Researcher: The target is bL27, a protein of the large ribosomal subunit, and the binder is a nanobody.

Target sequence: MAHKKAGGSSRNGRDSEGRRLGVKKFGGEIVVSGNIILRQRGTKYHPGANVGLGKDHTIFATTPGNVKFHKGFRGRMFVSVVAEA

Starting nanobody: QVQLVESGGGLVQAGGSLKVSCAASGRTFSDYHFAWFRQAPGKEREFVSGILWGGLTGYADSVKGRFTISRDNTKNTVSLQMDSLKPEDTAVYYCAAVSTDENFSYKAASYSYWGQGTQVTVSS

This is the structural model for those sequences.
């Protein structure tokens, strides 16, 4: 396998802004168990209710419901799923 | 409270690039999530891209890979770099903000503060 990635230098610039990272399900969006909500490098967003945190810091839904971004303990940012009543 | 002013709109050829910027004035730029919405004539305002507290970004499927949102907390600006522009990107582009105490959403109704808009026109 080649040492360097094939392709132009502009691809490297885009990768530095987290092209694979980001929000995959927005607040108010309906999700089901297993849906990825966001991908992050560190834990900038913490898991709240009805979500899990993967080894790669991905937050995913563990139950059906609506995505909610909110503040929590010490002003930290959290992502939860509000289960349907 | 925050006030938002967009700039950088204009006329551009299809396949070209344009950058729009949003200057935010107020005490605590870092207390907000920001988003870009756009509205074409006869259509509803639609979500384009958002940038959360902490720098995470989200994109509508129609612009993913072509548009890049960023924020500069030193200059209190939010920017949208638009590449590979298409005629269907023609719209008034609006900067919007919502407190980090509120949900980050793709729905326009969730945003509390809006700029006046900047026109982007993509000619074929």
């Amino acid at each position: 396998m080649a040492h360097k990635k094939a392709g132009g230098s502009s691809r490297n610039g885009r990768d530095s802004e987290g092209r694979r990272l980001g929000v995959k399900k927005f607040g108010g969006e309906i999700v089901v168990s297993g849906n990825i909500i966001l991908r992050q490098r560190g834990t900038k967003y913490h898991p709240g209710a009805n979500v899990g945190l993967g080894k790669d810091h991905t937050i995913f839904a563990t139950t059906p419901g609506n995505v909610k971004f909110h503040k929590g303990f010490r002003g930290r940012m959290f992502v939860s799923v509000v289960a349907e009543a | 409270q925050v006030q938002l002013v967009e700039s950088g709109g204009g006329l551009v050829q299809a396949g070209g690039s344009l950058k729009v910027s949003c200057a935010a004035s107020g005490r605590t730029f870092s207390d907000y999530h920001f988003a870009w919405f756009r509205q074409a004539p006869g259509k509803e305002r639609e979500f384009v891209s958002g940038i959360l507290w902490g720098g995470l970004t989200g994109y509508a499927d129609s612009v993913k890979g072509r548009f890049t949102i960023s924020r500069d907390n030193t200059k209190n600006t939010v920017s949208l770099q638009m590449d590979s522009l298409k005629p269907e990107d023609t719209a008034v582009y609006y900067c919007a903000a919502v407190s980090t105490d509120e949900n980050f959403s793709y729905k326009a109704a969730s945003y509390s503060y809006w700029g006046q808009g900047t026109q982007v026109t993509v000619s074929s």

Where do they meet?

Modeller: The site combines strands and loops, including the target's hydrophobic V23, F26, Y45 and F69, the backbone at G27, and lysines K44, K68 and K71. The nanobody reaches it mainly through CDR2 and CDR3. Numbering runs sequentially along each chain, without an antibody scheme. All structures and outcomes here are computed, with no experimental confirmation.

Researcher: What does L56→F in CDR2 do in the first round?

Modeller: It is predicted to weaken binding. Leucine rests against the target's L38, Q40 and Y45. Phenylalanine keeps those neighbours and adds G22 and K44, so the contacts don't explain the loss. The starting design remains the baseline, the best so far, on which each substitution is made.

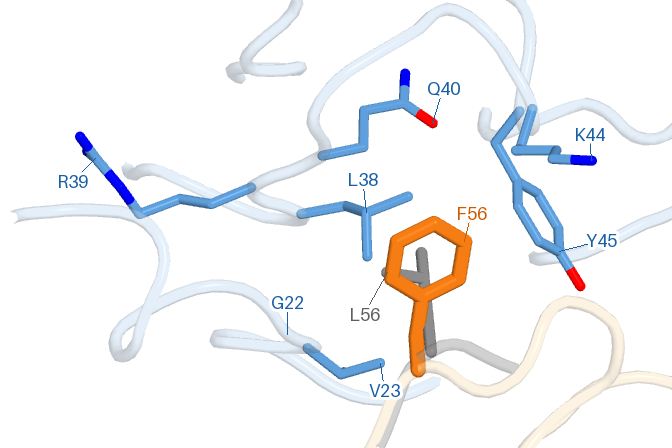
L56→F near target L38, Q40 and Y45, with the old side chain gray, the new one orange and target residues blue. Only one of the repeated predictions is pictured each time, with dashes for its possible hydrogen bonds; some don't hold up in repeat predictions, and the text doesn't count them.

Researcher: And G58→F, in the same loop?

Modeller: The calculation strongly disfavors it, so glycine stays. Glycine only grazes the target's V23 and F26, and with phenylalanine the nanobody cannot be placed reliably. There may be no room for a ring.

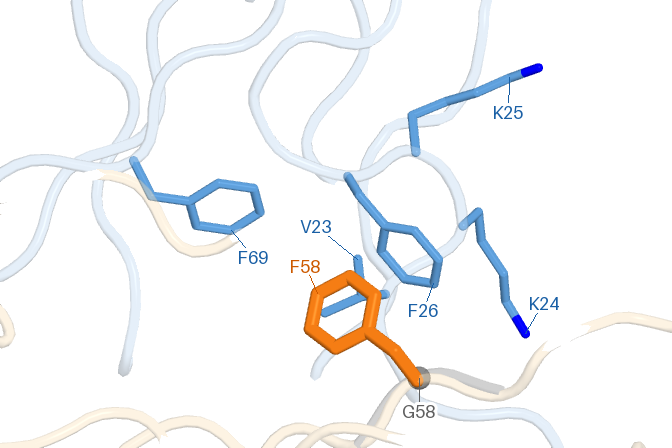
G58→F laid onto the earlier design's pose, near target V23, F26 and F69.

Researcher: What about F104→L in CDR3?

Modeller: Predicted affinity falls sharply, and phenylalanine is kept. Its ring lies against the target's V23, F26 and F69, while its backbone hydrogen-bonds to that of G27. The leucine variant has no dependable pose. Although also hydrophobic, leucine probably cannot fill this aromatic patch as a broad, flat ring does.

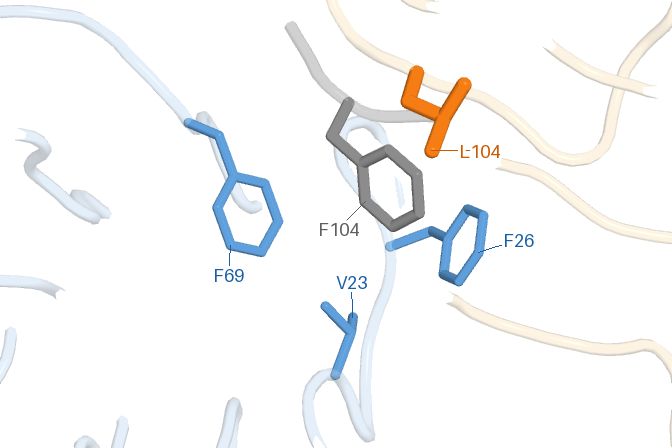
F104→L beside target V23, F26 and F69.

Researcher: How does T57→A in CDR2 fare?

Modeller: It is predicted to be beneficial and joins the baseline. Both residues make the same backbone hydrogen bond with target V23, which needs no threonine side chain. Nearby, the binder's L56 loses contact with target L38 and Y45. Nothing in these contacts clearly accounts for the gain.

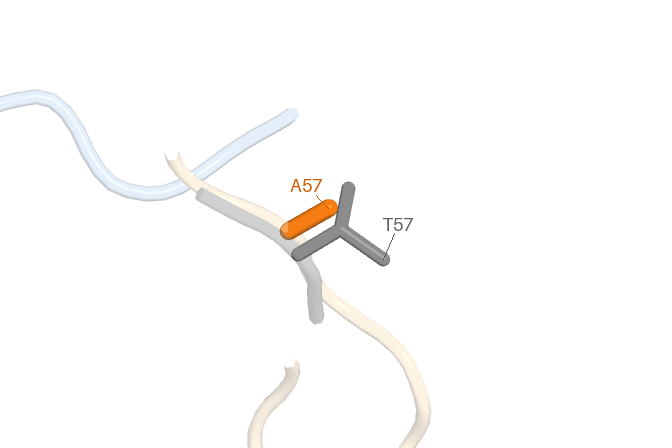
T57→A, with no target residue close enough to be drawn.

Researcher: What happens with N103→Q in CDR3?

Modeller: The modelled interaction gets much weaker, so asparagine stays. It sits against the target's G27 and K68 and hydrogen-bonds to the backbone of F69. Glutamine keeps that bond and the G27 contact but loses K68, while the binder's L56 regains target L38. The amide is the same, so the extra methylene may spoil the fit.

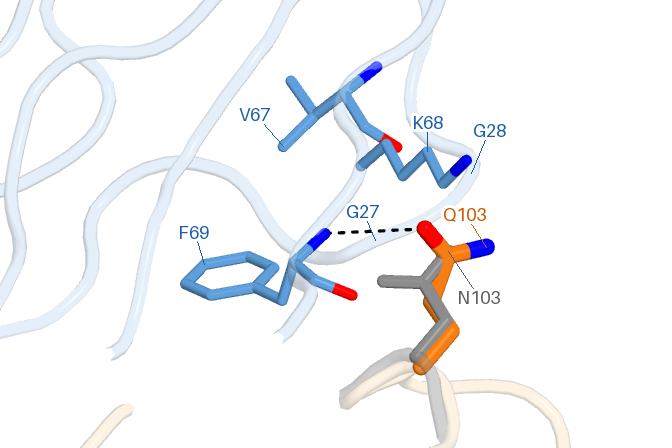
N103→Q near target G27, K68 and F69.

Researcher: And W53→D in CDR2?

Modeller: Predicted affinity rises, and the baseline now carries A57 and D53. Tryptophan leans on the target's Y45 and M77, with a backbone hydrogen bond to Y45. Aspartate gives up that packing but hydrogen-bonds to Y45, and the binder's S105 settles against target G27. A compact polar partner may suit this tyrosine better than a bulky ring.

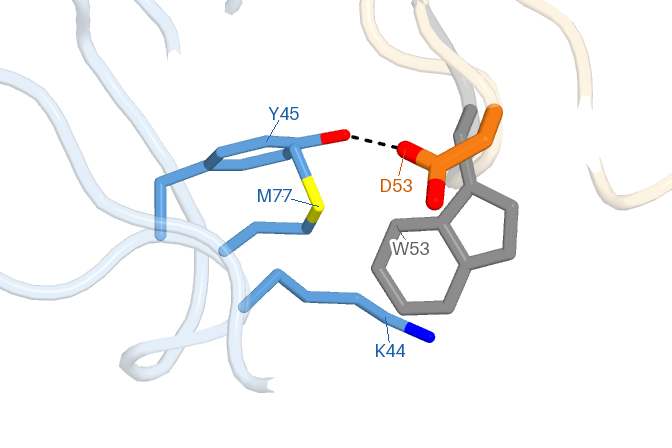
W53→D beside target K44, Y45 and M77.

Researcher: What does K107→S in CDR3 do?

Modeller: It is disfavored by the calculation, and lysine is retained. Lysine only brushes target G28, whereas serine makes no lasting contact, and the binder's Y106 also loses its contact with G28. Lysine may therefore help indirectly, by positioning its neighbour.

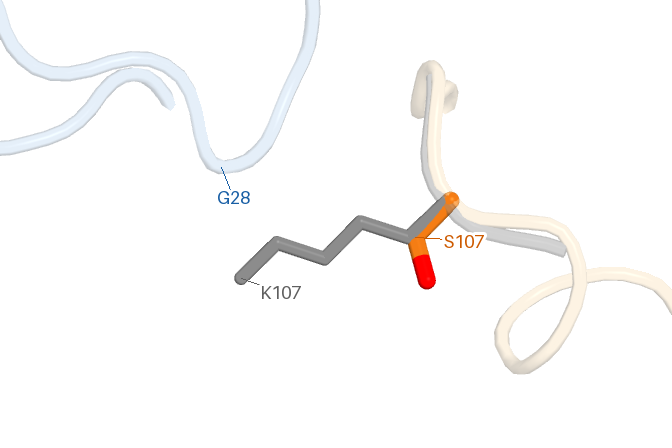
K107→S near target G28.

Researcher: What about G58→A?

Modeller: It is predicted to be strongly deleterious, leaving the baseline unchanged. Alanine presses against the target's V23 and F26, which glycine only skims. Elsewhere, the binder's L56, S105 and Y106 lose packing with target L21, G27 and G28, respectively. Even a methyl group seems to act as a wedge, gaining local contact while loosening both loops.

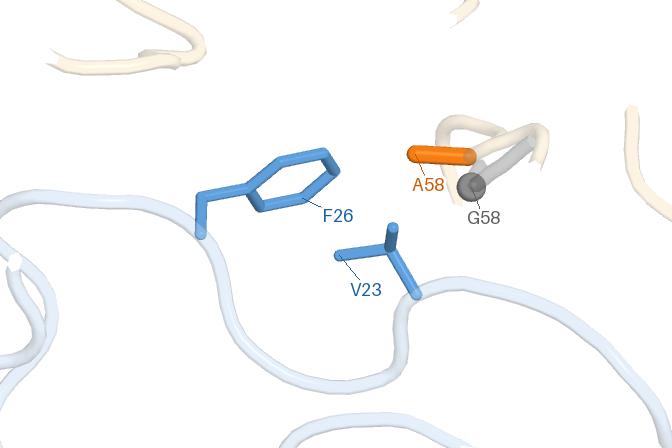
G58→A beside target V23 and F26.

Researcher: How does D53→L compare with the baseline?

Modeller: The modelled interaction gets weaker, so aspartate stays. Leucine's side chain cannot hydrogen-bond to target Y45 and hardly reaches it. The binder's L56 and S105 also lose packing with target L21 and G27. With tryptophan and leucine both behind aspartate, polar bonding appears more useful here than hydrophobic bulk.

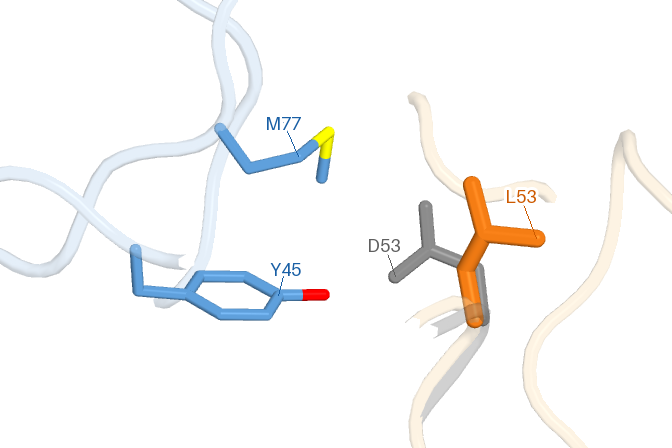
D53→L near target Y45 and M77.

Researcher: And next door, L52→Y?

Modeller: That is predicted to weaken binding greatly, and it is dropped. Leucine nestles among the target's V23, Y45 and F69. With tyrosine the arrangement of the complex is uncertain, but a larger, rigid ring bearing a hydroxyl plausibly fits this hydrophobic space poorly.

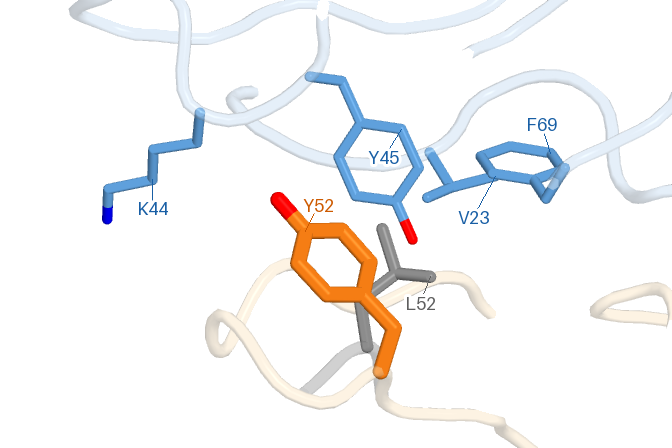
L52→Y among target V23, Y45 and F69.

Researcher: What comes of S105→L in CDR3?

Modeller: Predicted affinity falls steeply, so serine remains. It lies close against target G27 and hydrogen-bonds to its backbone. The leucine variant yields no trustworthy placement, perhaps because it removes the hydroxyl and adds bulk where the chains approach closely.

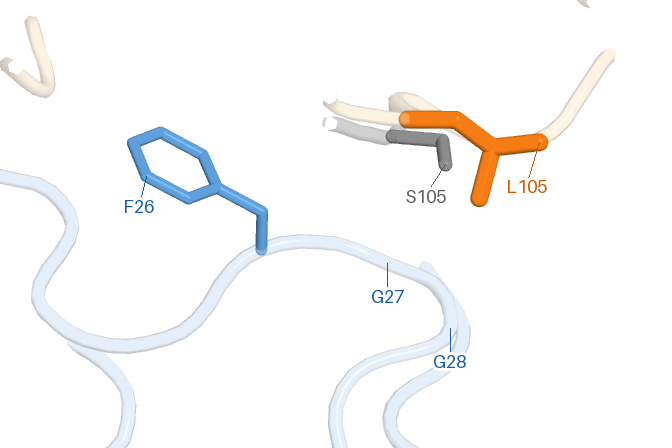
S105→L beside target F26, G27 and G28.

Researcher: What about N103→V?

Modeller: It is heavily disfavored by the calculation and is not kept. Asparagine engages the target's G27, K68 and F69, while valine's contacts cannot be assigned with confidence. A branched, nonpolar side chain is probably a poor partner for the target backbone there.

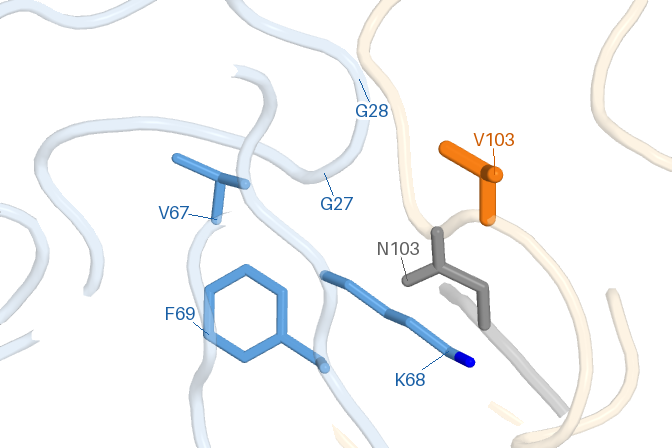
N103→V near target G27, K68 and F69.

Researcher: How does D101→T in CDR3 turn out?

Modeller: It is predicted to be about neutral, and the baseline keeps aspartate. The salt bridge and packing with target K71 give way to a glancing contact, while the binder's L56 regains target Y45. Either that compensates, or the salt bridge contributes little, as is common when water competes for the charges.

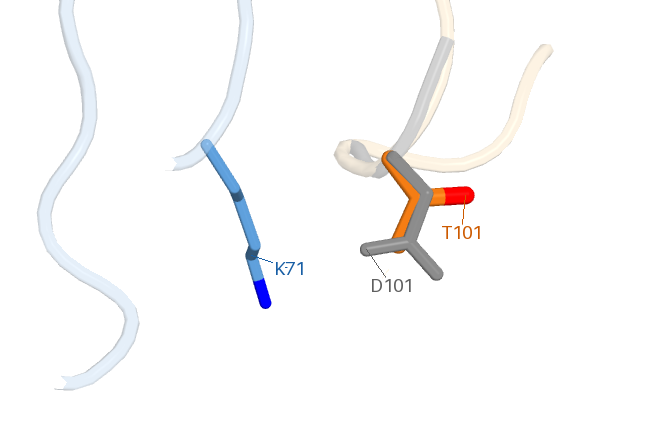
D101→T beside target K71.

Researcher: And G58→Y?

Modeller: The modelled interaction becomes far weaker, and glycine stays. Its light contact with the target's V23 and F26 gives way to a complex with no settled geometry. Alanine, phenylalanine and tyrosine all fare badly, suggesting that this position lacks space for a side chain or needs glycine's backbone freedom.

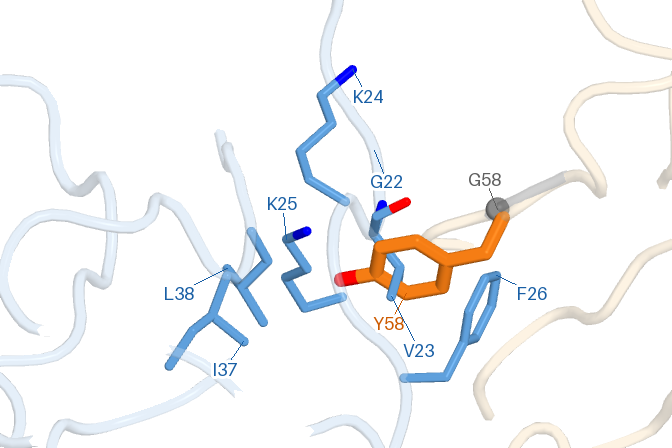
G58→Y laid onto the earlier design's pose, near target V23, F26 and L38.

Researcher: What does N103→S do?

Modeller: It is predicted to be highly deleterious, so the baseline holds. Serine preserves the hydrogen bond to the backbone of target F69 but loses the packing against G27 and K68. Glutamine also keeps that bond and loses K68, while valine has no polar group. Asparagine seems to offer a combination of reach and polarity that none of them matches.

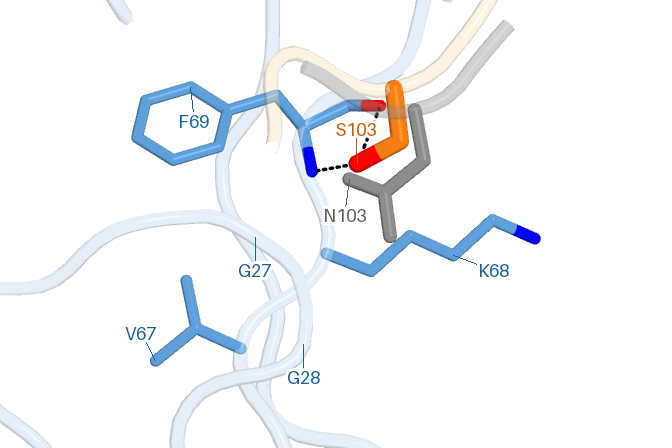
N103→S near target G27, K68 and F69.

Researcher: What about a round with G54→I in CDR2?

Modeller: It is predicted to strengthen binding and enters the baseline. Glycine scarcely meets target Y45, whereas isoleucine rests against both K44 and Y45. The binder's Y106 also gains a backbone hydrogen bond with target G27. The branched hydrocarbon probably fills free space beside the tyrosine ring and the lysine's aliphatic stem.

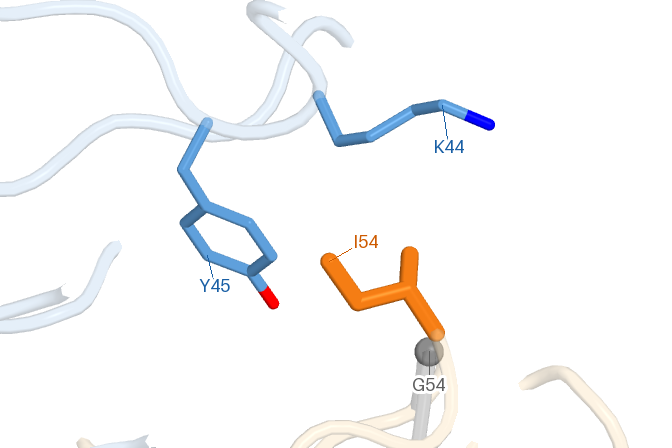
G54→I beside target K44 and Y45.

Researcher: Which design comes out best overall?

Modeller: The one carrying W53→D + G54→I + T57→A, all in CDR2. The calculation favors it by a wide margin over the start, and its interface is predicted with confidence.

Final nanobody: QVQLVESGGGLVQAGGSLKVSCAASGRTFSDYHFAWFRQAPGKEREFVSGILDIGLAGYADSVKGRFTISRDNTKNTVSLQMDSLKPEDTAVYYCAAVSTDENFSYKAASYSYWGQGTQVTVSS

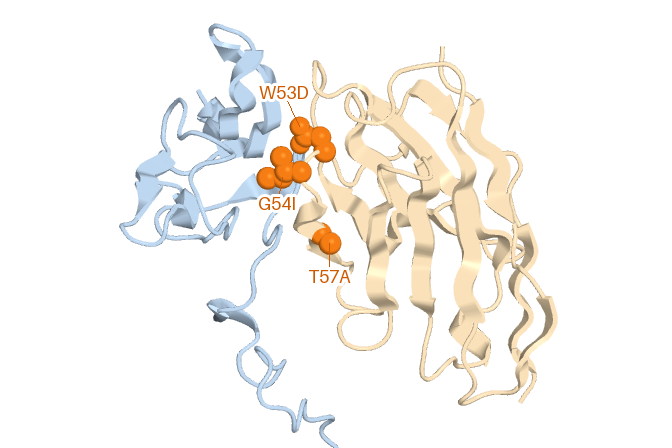
The whole final complex, with the target pale blue, the binder pale orange and the side chains of W53→D + G54→I + T57→A as orange spheres.

Researcher: So what does this target want from a binder?

Modeller: The predictions favor a closely fitted hydrophobic centre. The binder's aromatic F104 and aliphatic L52 cover target V23 and F69, while F104, Y106 and framework F47 meet target F26. Around that centre they favor hydrogen bonds to the target's backbone: from the backbones of binder A57, F104 and Y106, and from asparagine at 103 and serine at 105.

In CDR2, the preferred pattern is a small polar aspartate at 53 and a hydrophobic isoleucine at 54, both facing target Y45, with leucine at 56, alanine at 57 and glycine at 58. In CDR3, lysine is preferred to serine at 107. The binder's T100 and D101 engage target K71, though the salt bridge appears dispensable.

The predictions argue against adding a side chain at binder position 58, enlarging 52, 56 or 105, placing hydrophobic bulk at 53, removing the ring at 104, or changing the length or polarity of 103. Extra contact is favored only where there seems to be room for it without disturbing the rest of the interface.